Researcher: The target is a Streptococcus DUF1934 domain-containing protein: MQIHLRNEIDLDGQREVIDQTHPVDVTEKNGFSYFIFVNEEKERVVIKCNDQELIMTRFSSPKSVLRFHREVQALVTIPTPMGIQHFMTKTSKFIFDKTNHSIKLDYVLKQPDSESQNIFAKYQLELTWF

The starting binder is a nanobody: QVQLQESGGGLVQAGGSLRLSCAASGSISSRSLMTWYRQAPGKQREWVATMYSSGKTLYASSVEGRFTLSRDNAKNTVYLQMNSLKPEDTAVYYCNLFYPDDEYWGQGTQVTVSS

Computed backbone of the complex, before any changes:
């Protein structure tokens, strides 16, 4: 089984695409679907999702954790050379289609401060597995 | 609950071969991800090879063509055949089983390759 990840990034009118395909193990546990693969950096990636939320964990040192929720903003933790950075995702589209083997997320990254409206990029993430 | 036991390590001359085993005390699910890591003294743990539930294998570039993963589901055991060993392969080798949200490690087995 393969997983195809396509993330289209719109940064101030500049469009970039991250497009990857990996072998994947797909399983279900406790009402969640899990997608488990090794990325190009040779790190384990675990995507855990249901109809309401998706959590992508990249097993770097320290871990990178991206959280997405259909209705509420969710915490992102990303390690950088300057230390661990925290953001929030605001997800405007969340579609988990088990029948057609697809997940589609439209989201933005925000600063954690509720008064900050500093959104630099819009993202369209599509996952398919086959 | 799964317990992993590595075996098959030892001392070998450069150019030699060893076969490591990772025996599981529970069922190795067809949905489990099996990974070998290694750690040399004073270094970070290094990814060596992964077997997906499908049987597809990926190898680190430093070992590709020399190391081969295989699996015996009846014995709940994964094997790492290591050929054409180099002194740089000297490390403690660890078996890892990942099944969401659970991760299991063996205690490690020492591999020493003399020049």
């Amino acid at each position: 089984m393969q997983i195809h990840l396509r993330n289209e990034i719109d940064l101030d009118g500049q469009r970039e695409v991250i497009d990857q395909t990996h072998p994947v193990d797909v399983t279900e546990k406790n009402g969640f679907s899990y997608f488990i693969f090794v990325n190009e950096e040779k790190e384990r990636v675990v995507i855990k999702c249901n109809d309401q939320e998706l959590i992508m964990t990249r097993f770097s040192s320290p871990k990178s954790v991206l959280r997405f929720h259909r209705e509420v903003q969710a915490l992102v933790t990303i390690p950088t050379p300057m230390g661990i950075q925290h953001f929030m995702t605001k997800t405007s589209k969340f579609i988990f289609d088990k029948t057609n083997h697809s997940i589609k997320l439209d989201y933005v990254l925000k600063q954690p401060d509720s008064e900050s409206q500093n959104i630099f990029a819009k993202y369209q993430l599509e996952l398919t597995w086959f | 609950q799964v317990q992993l036991q590595e075996s098959g390590g030892g001392l070998v001359q450069a150019g030699g071969s060893l076969r490591l085993s990772c025996a599981a005390s529970g069922s190795i699910s067809s949905r489990s991800l099996m990974t070998w890591y290694r750690q040399a003294p004073g270094k970070q743990r290094e990814w060596v090879a992964t077997m997906y539930s499908s049987g597809k294998t990926l190898y680190a570039s430093s070992v590709e063509g020399r190391f081969t993963l295989s699996r015996d589901n009846a014995k709940n055991t994964v094997y790492l055949q290591m050929n054409s060993l180099k002194p740089e392969d000297t490390a403690v080798y660890y078996c890892n089983l990942f099944y969401p949200d659970d991760e299991y490690w063996g205690q490690g087995t020492q591999v020493t390759v003399s020049s």

Where does it sit?

Modeller: On a strand surface where the target's I36, V38 and V46 lie among the charged D25, K29, R44 and K48. The binder's CDR2 meets the target around P23 to D25, and CDR3 reaches from K29 to R44. Numbering is sequential along each chain. All structures and binding effects here are computed, not measured.

Researcher: Is the mutant with N to D at position 96 and D to R at 101 expected to keep, gain or lose binding?

Modeller: Likely to lose it. The binder's N96 hydrogen-bonds to target R44, and its D101 pairs with target K48 and Y34. The mutant docks differently, with D96 at target M82 and Q85, and R101 at L11 and Q14. Arginine may be repelled by K48.

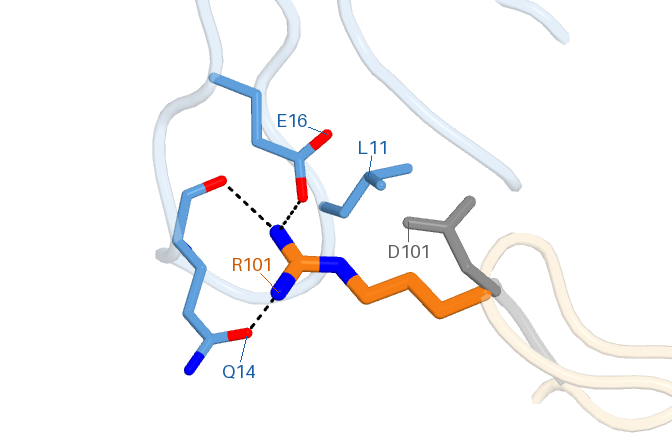
D to R at 101 near target L11, Q14 and E16, with the old side chain gray (overlaid on the new pose), the new orange and the target blue. In every panel, a dashed line is a polar contact in that particular model; a bond that most other predictions lack is treated as absent in the text.

Researcher: Which way does binding move with R to Q at 31 and Y to I at 52?

Modeller: Sharply downward, in the prediction, with no reliable placement. R31 only rests against target T27, but Y52 hydrogen-bonds to the backbone of target P23 and V38 and lies against P23, V24, D25 and F37. Losing that tyrosine is the likelier cause.

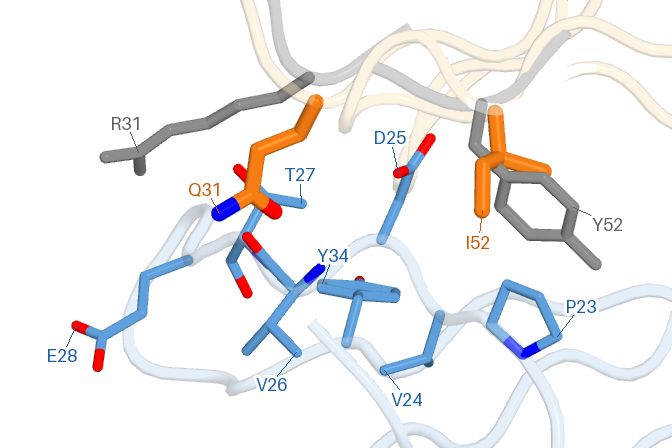
Y to I at 52 and R to Q at 31, overlaid near target P23 to E28.

Researcher: Claim: S to H at 54 with D to Y at 101 beats the current lead. Agree?

Modeller: Disagree; predicted binding is far worse, and the pose is uncertain. S54 only grazes target D25, so the lost salt bridge from D101 to target K48 is the stronger suspect.

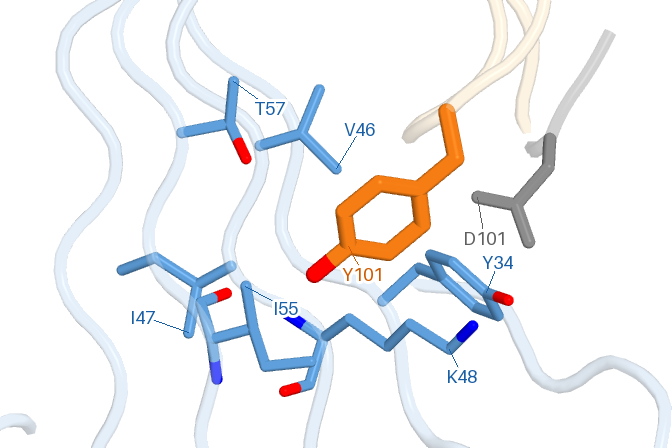
D to Y at 101, overlaid near target Y34, V46 and K48.

Researcher: How does R to L at 31 alter recognition?

Modeller: Predicted recognition is about unchanged. Leucine lets go of target T27. The binder's L33 gains contact with target D25 and I36, while its P100 leaves I36 and its D102 loses a salt bridge to K29. The starting design remains the lead.

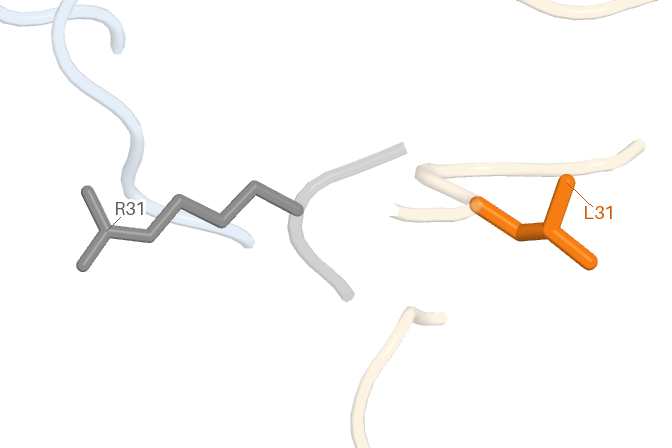
R to L at 31, with no target residue close enough to draw.

Researcher: Should T to P at 50 keep, gain or lose binding?

Modeller: It is likely to lose a great deal, and no pose is dependable. T50 sits against target V38. Proline lacks a backbone NH and may distort the strand leading to the binder's Y52.

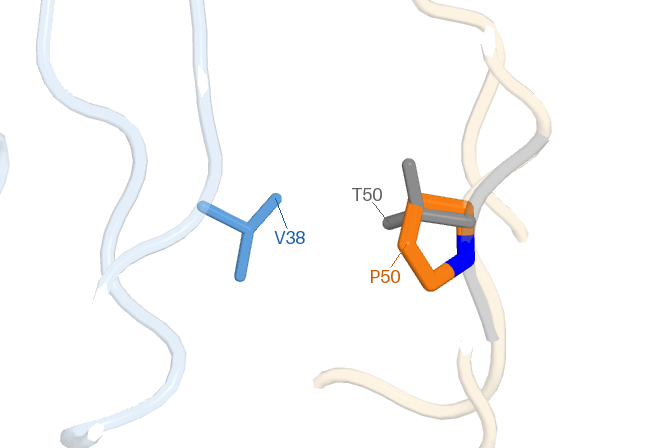
T to P at 50, overlaid near target V38.

Researcher: Where does binding go with Y to Q at 52 and F to L at 98?

Modeller: Steeply downward, as modelled, with no settled pose. Both aromatic rings go: Y52's by target P23, and F98's over target I36, R44 and V46. This pair cannot tell us which matters more.

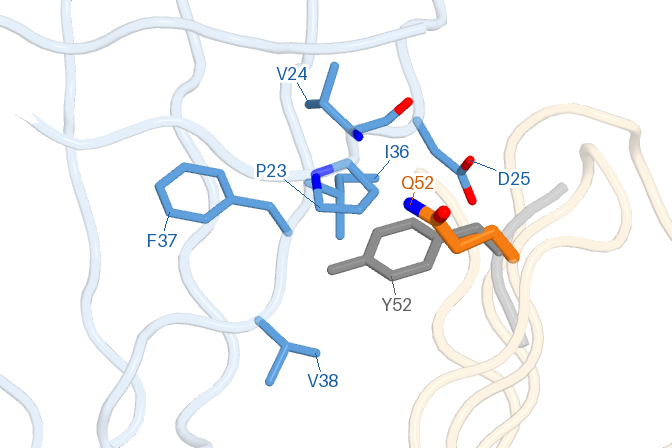
Y to Q at 52, overlaid near target P23, D25 and V38.

Researcher: Claim: Y to I at 52 with D to N at 102 is a better binder.

Modeller: Disagree; it is predicted to be far worse and cannot be placed reliably. Isoleucine cannot make tyrosine's hydrogen bonds, and asparagine lacks the charge that pairs D102 with target K29.

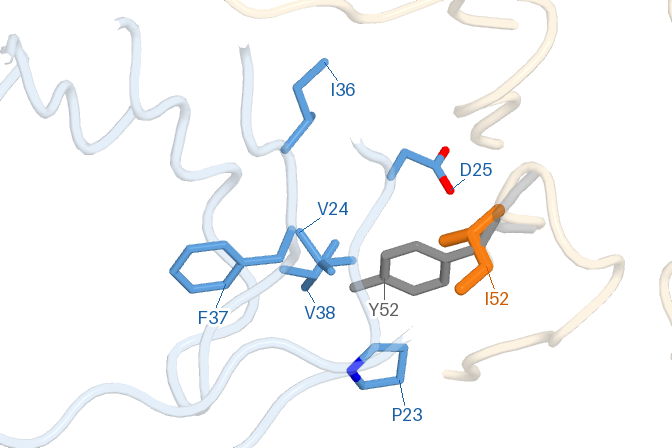
Y to I at 52, overlaid near target P23, F37 and V38.

Researcher: What do L to N at 33 and P to W at 100 do to recognition?

Modeller: Predicted recognition worsens. N33 adds hydrogen bonds to target D25 and R44. However, P100 fits against target T27, Y34 and I36, whereas W100 touches K29 and Y34. The binder's D101 loses its hydrogen bond to Y34, and D102 its bridge to K29, so the bulky ring may displace the loop.

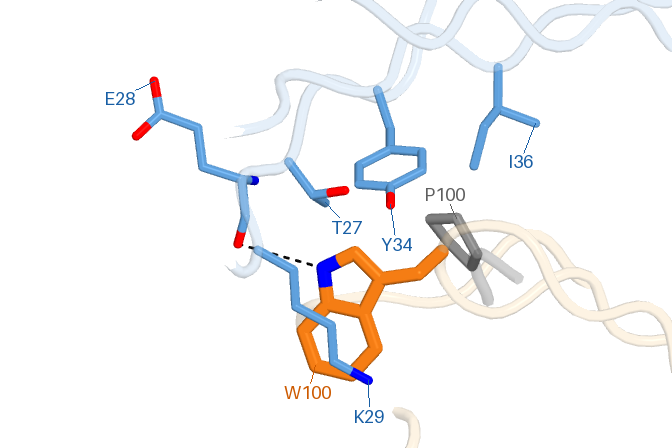
P to W at 100 beside target T27, K29, Y34 and I36.

Researcher: Would L to T at 33 with Y to M at 52 keep, gain or lose binding?

Modeller: Likely to keep it, so the lead stands. M52 still lies against target P23, V24 and D25, though without the backbone hydrogen bonds, and the binder's D101 loses its bridge to K48. T33 adds a hydrogen bond to target D25, which may compensate.

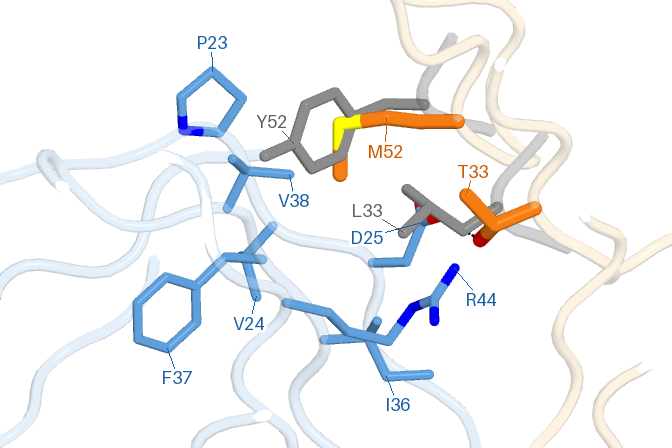
Y to M at 52 and L to T at 33 beside target P23, V24 and D25.

Researcher: Which direction for Y to N at 52 with D to E at 101?

Modeller: Far downward in the prediction, with no trustworthy pose. Glutamate retains the charge facing target K48, so I suspect asparagine, which seems too short and polar to cover target P23 and V24.

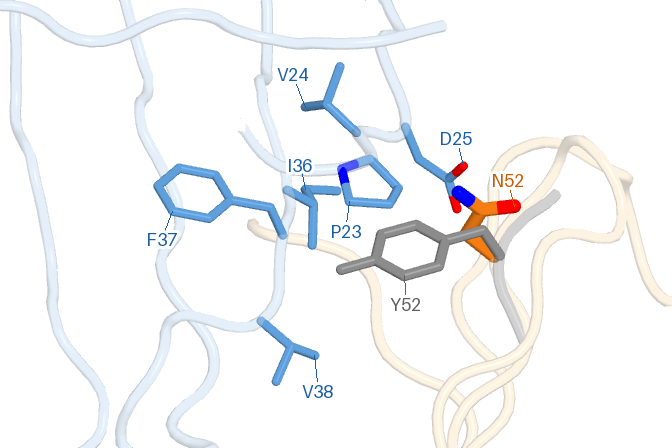
Y to N at 52, overlaid near target P23, V24 and D25.

Researcher: Claim: Y to Q at 99 improves on the current lead.

Modeller: Disagree; predicted binding is far worse, and the placement is unclear. Y99 leans on target K29, a modest contact for such a loss. The ring may also support CDR3's shape.

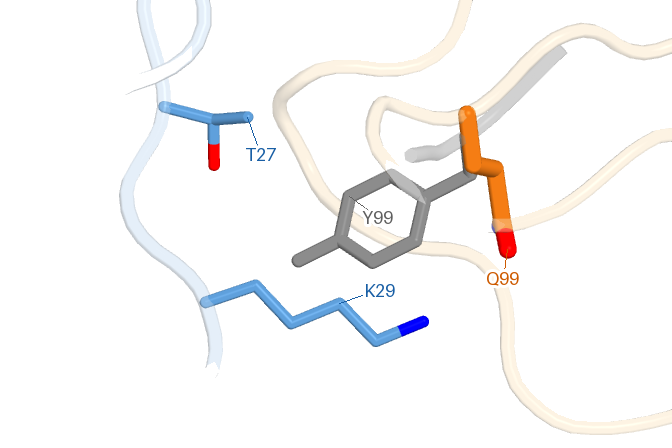
Y to Q at 99, overlaid near target T27 and K29.

Researcher: How does L to Y at 58 affect recognition?

Modeller: Modelled recognition worsens greatly, leaving no convincing pose. L58 touches target V38, and a larger ring may not fit there.

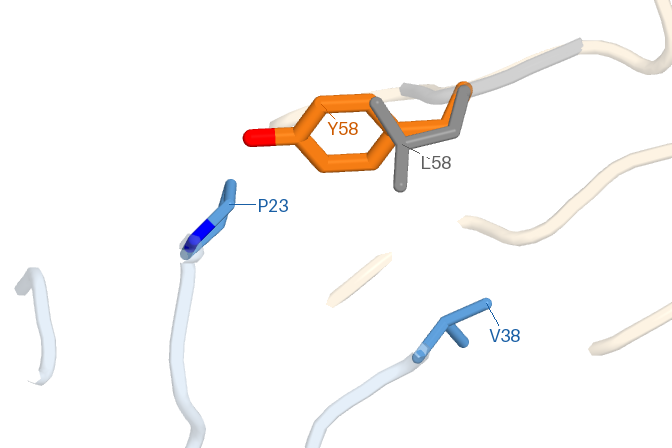
L to Y at 58, overlaid near target P23 and V38.

Researcher: Is R to K at 31 expected to keep, gain or lose binding?

Modeller: Likely to gain, and it becomes the current lead. Lysine keeps the charge but gives up arginine's contact with target T27. Leucine drops that contact too without improving, so the contacts do not explain this gain.

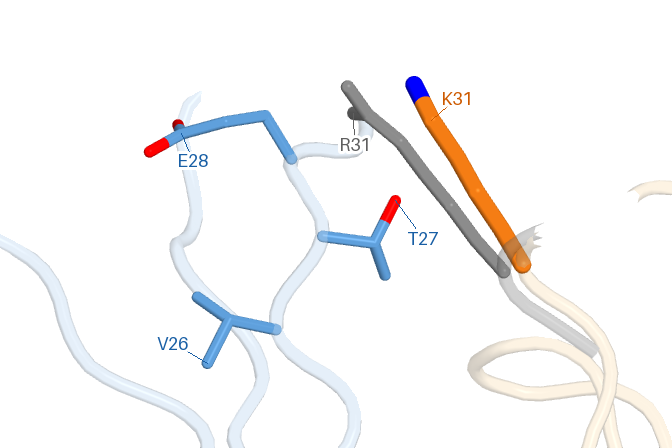
R to K at 31 near target V26, T27 and E28.

Researcher: Which way does binding move with M to A at 34 and F to H at 98?

Modeller: Upward, as predicted, and both substitutions join the lead. Binder position 34 has no steady target contact either way. H98 gives up target I36, keeps V46, hydrogen-bonds to R44 and reaches F59. The binder's L33 now covers I36 and R44, while P100 loses its backbone hydrogen bond to target K29. Either substitution could be responsible.

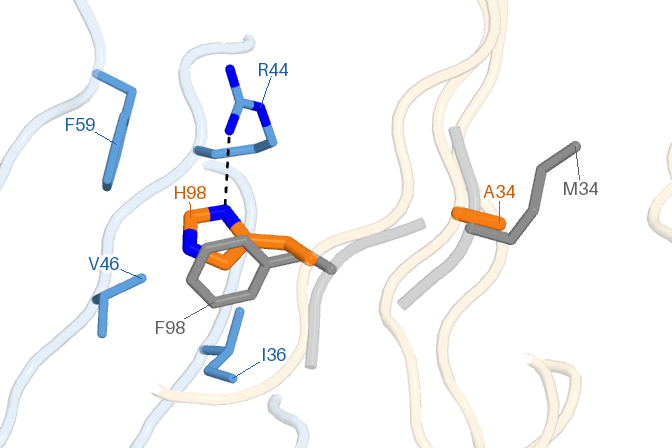
F to H at 98 and M to A at 34, with target I36, R44, V46 and F59.

Researcher: Claim: S to Y at 53 with K to W at 56 binds better than the current lead.

Modeller: Disagree; it is expected to be far worse, with no clear pose. S53 holds target D25 through both backbone and side chain, and K56 rests on target P23. Two large rings probably crowd this edge.

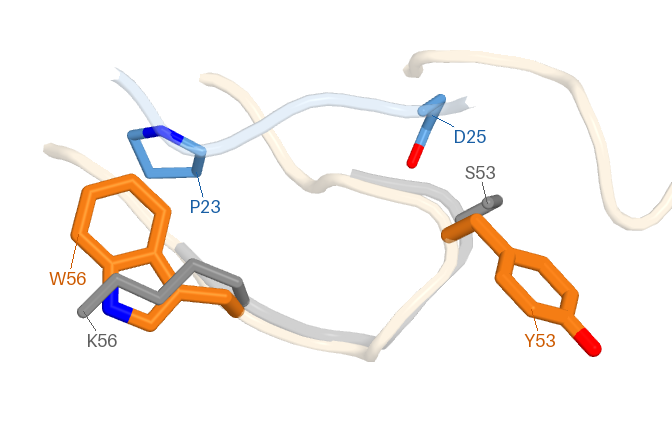
S to Y at 53 and K to W at 56, overlaid near target P23 and D25.

Researcher: How do Y to F at 99 and D to T at 101 change recognition?

Modeller: Predicted recognition worsens severely, and the pose is unresolved. In this lead Y99 only brushes target T27, while D101 engages target Y34 and K48. Removing the acid is a plausible cause, though the missing hydroxyl may matter too.

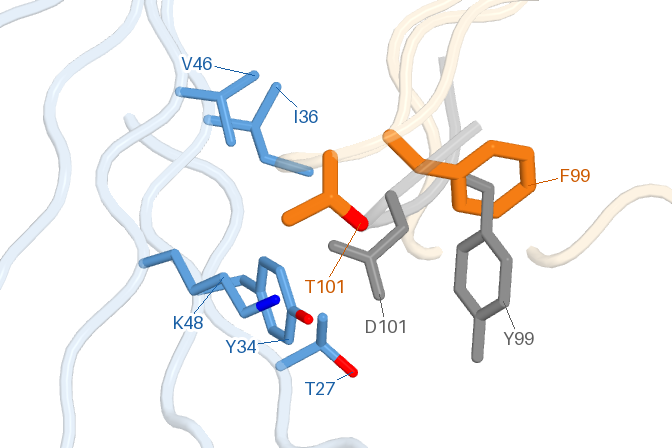
D to T at 101 and Y to F at 99, overlaid near target T27, Y34 and K48.

Researcher: Should H to L at 98 with D to E at 101 keep, gain or lose binding?

Modeller: Likely to gain, and this mutant takes the lead. L98 trades the hydrogen bond to target R44 for packing across I36, R44, V46 and F59, a largely nonpolar patch suited to leucine. E101 keeps the bonds to target Y34 and K48, and its longer chain also lies against K48. Both residues appear in earlier poor mutants, which points to position 52 as the trouble there, although the background differs.

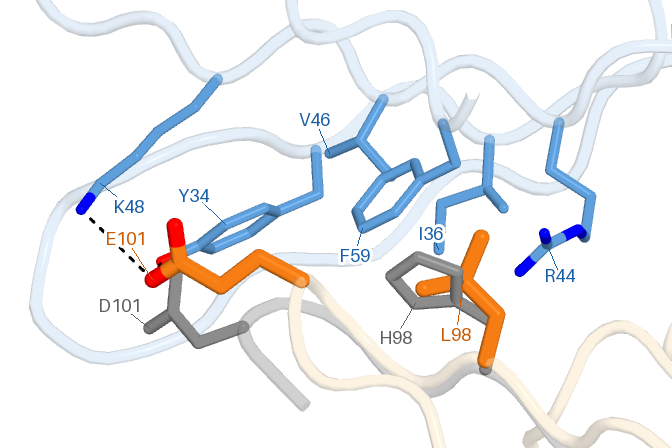
H to L at 98 and D to E at 101 beside target Y34, I36, V46, K48 and F59.

Researcher: Where does binding go with S to N at 32 and P to G at 100?

Modeller: Downward, in the prediction. Position 32 just skims target D25 either way. Glycine gives up proline's packing against target K29 and Y34, and the binder's Y99 loses a hydrogen bond to T27, although D102 regains its bridge to K29. The loop may need proline's rigidity.

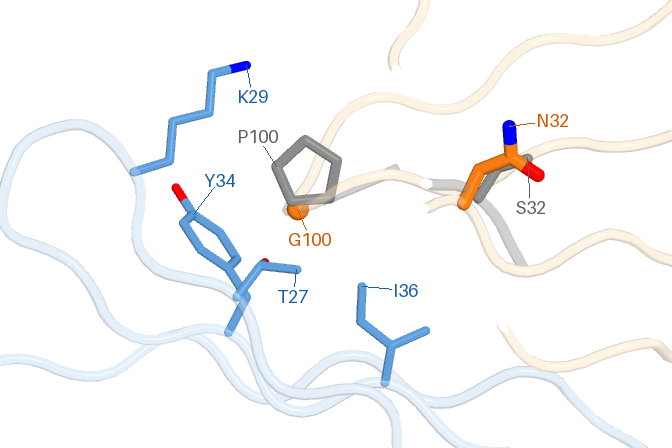
P to G at 100 and S to N at 32, with target T27, K29, Y34 and I36.

Researcher: Which design comes out best, and what does this target want?

Modeller: The best carries R to K at 31, M to A at 34, F to L at 98 and D to E at 101. It has a confidently modelled interface and is predicted to bind far better than the start: QVQLQESGGGLVQAGGSLRLSCAASGSISSKSLATWYRQAPGKQREWVATMYSSGKTLYASSVEGRFTLSRDNAKNTVYLQMNSLKPEDTAVYYCNLLYPEDEYWGQGTQVTVSS

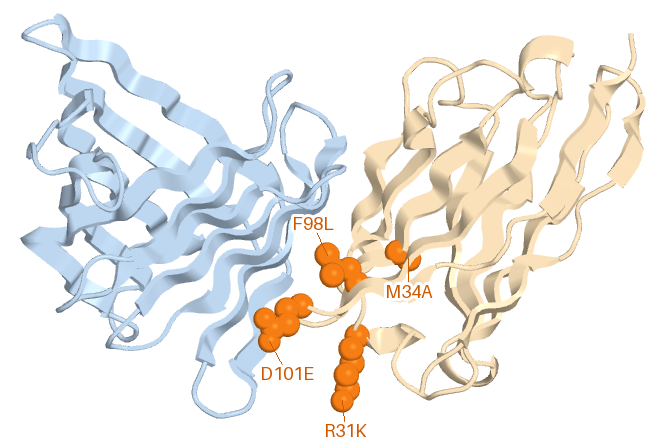
The final complex, with the target pale blue, the binder pale orange and the changed side chains as orange spheres.

In CDR2, the predictions favor Y52 against target P23 to D25 and the V38 backbone, with a small S53 bonding to D25. Methionine at 52 is tolerated alongside T33. In CDR3, they favor leucine at 98 over target I36, V46 and F59, tyrosine at 99, proline at 100, and an acid at 101 facing target Y34 and K48. The binder's Y37, N96 and E103 supply polar partners for target R44, and lysine is preferred at 31 for unclear reasons.

The predictions argue against proline at 50, tyrosine at 58 and glutamine at 99, each tested alone. From paired substitutions, and so less certainly, they also discourage isoleucine, glutamine or asparagine at 52, large rings at 53 and 56, replacing P100, and removing the negative charge at 101.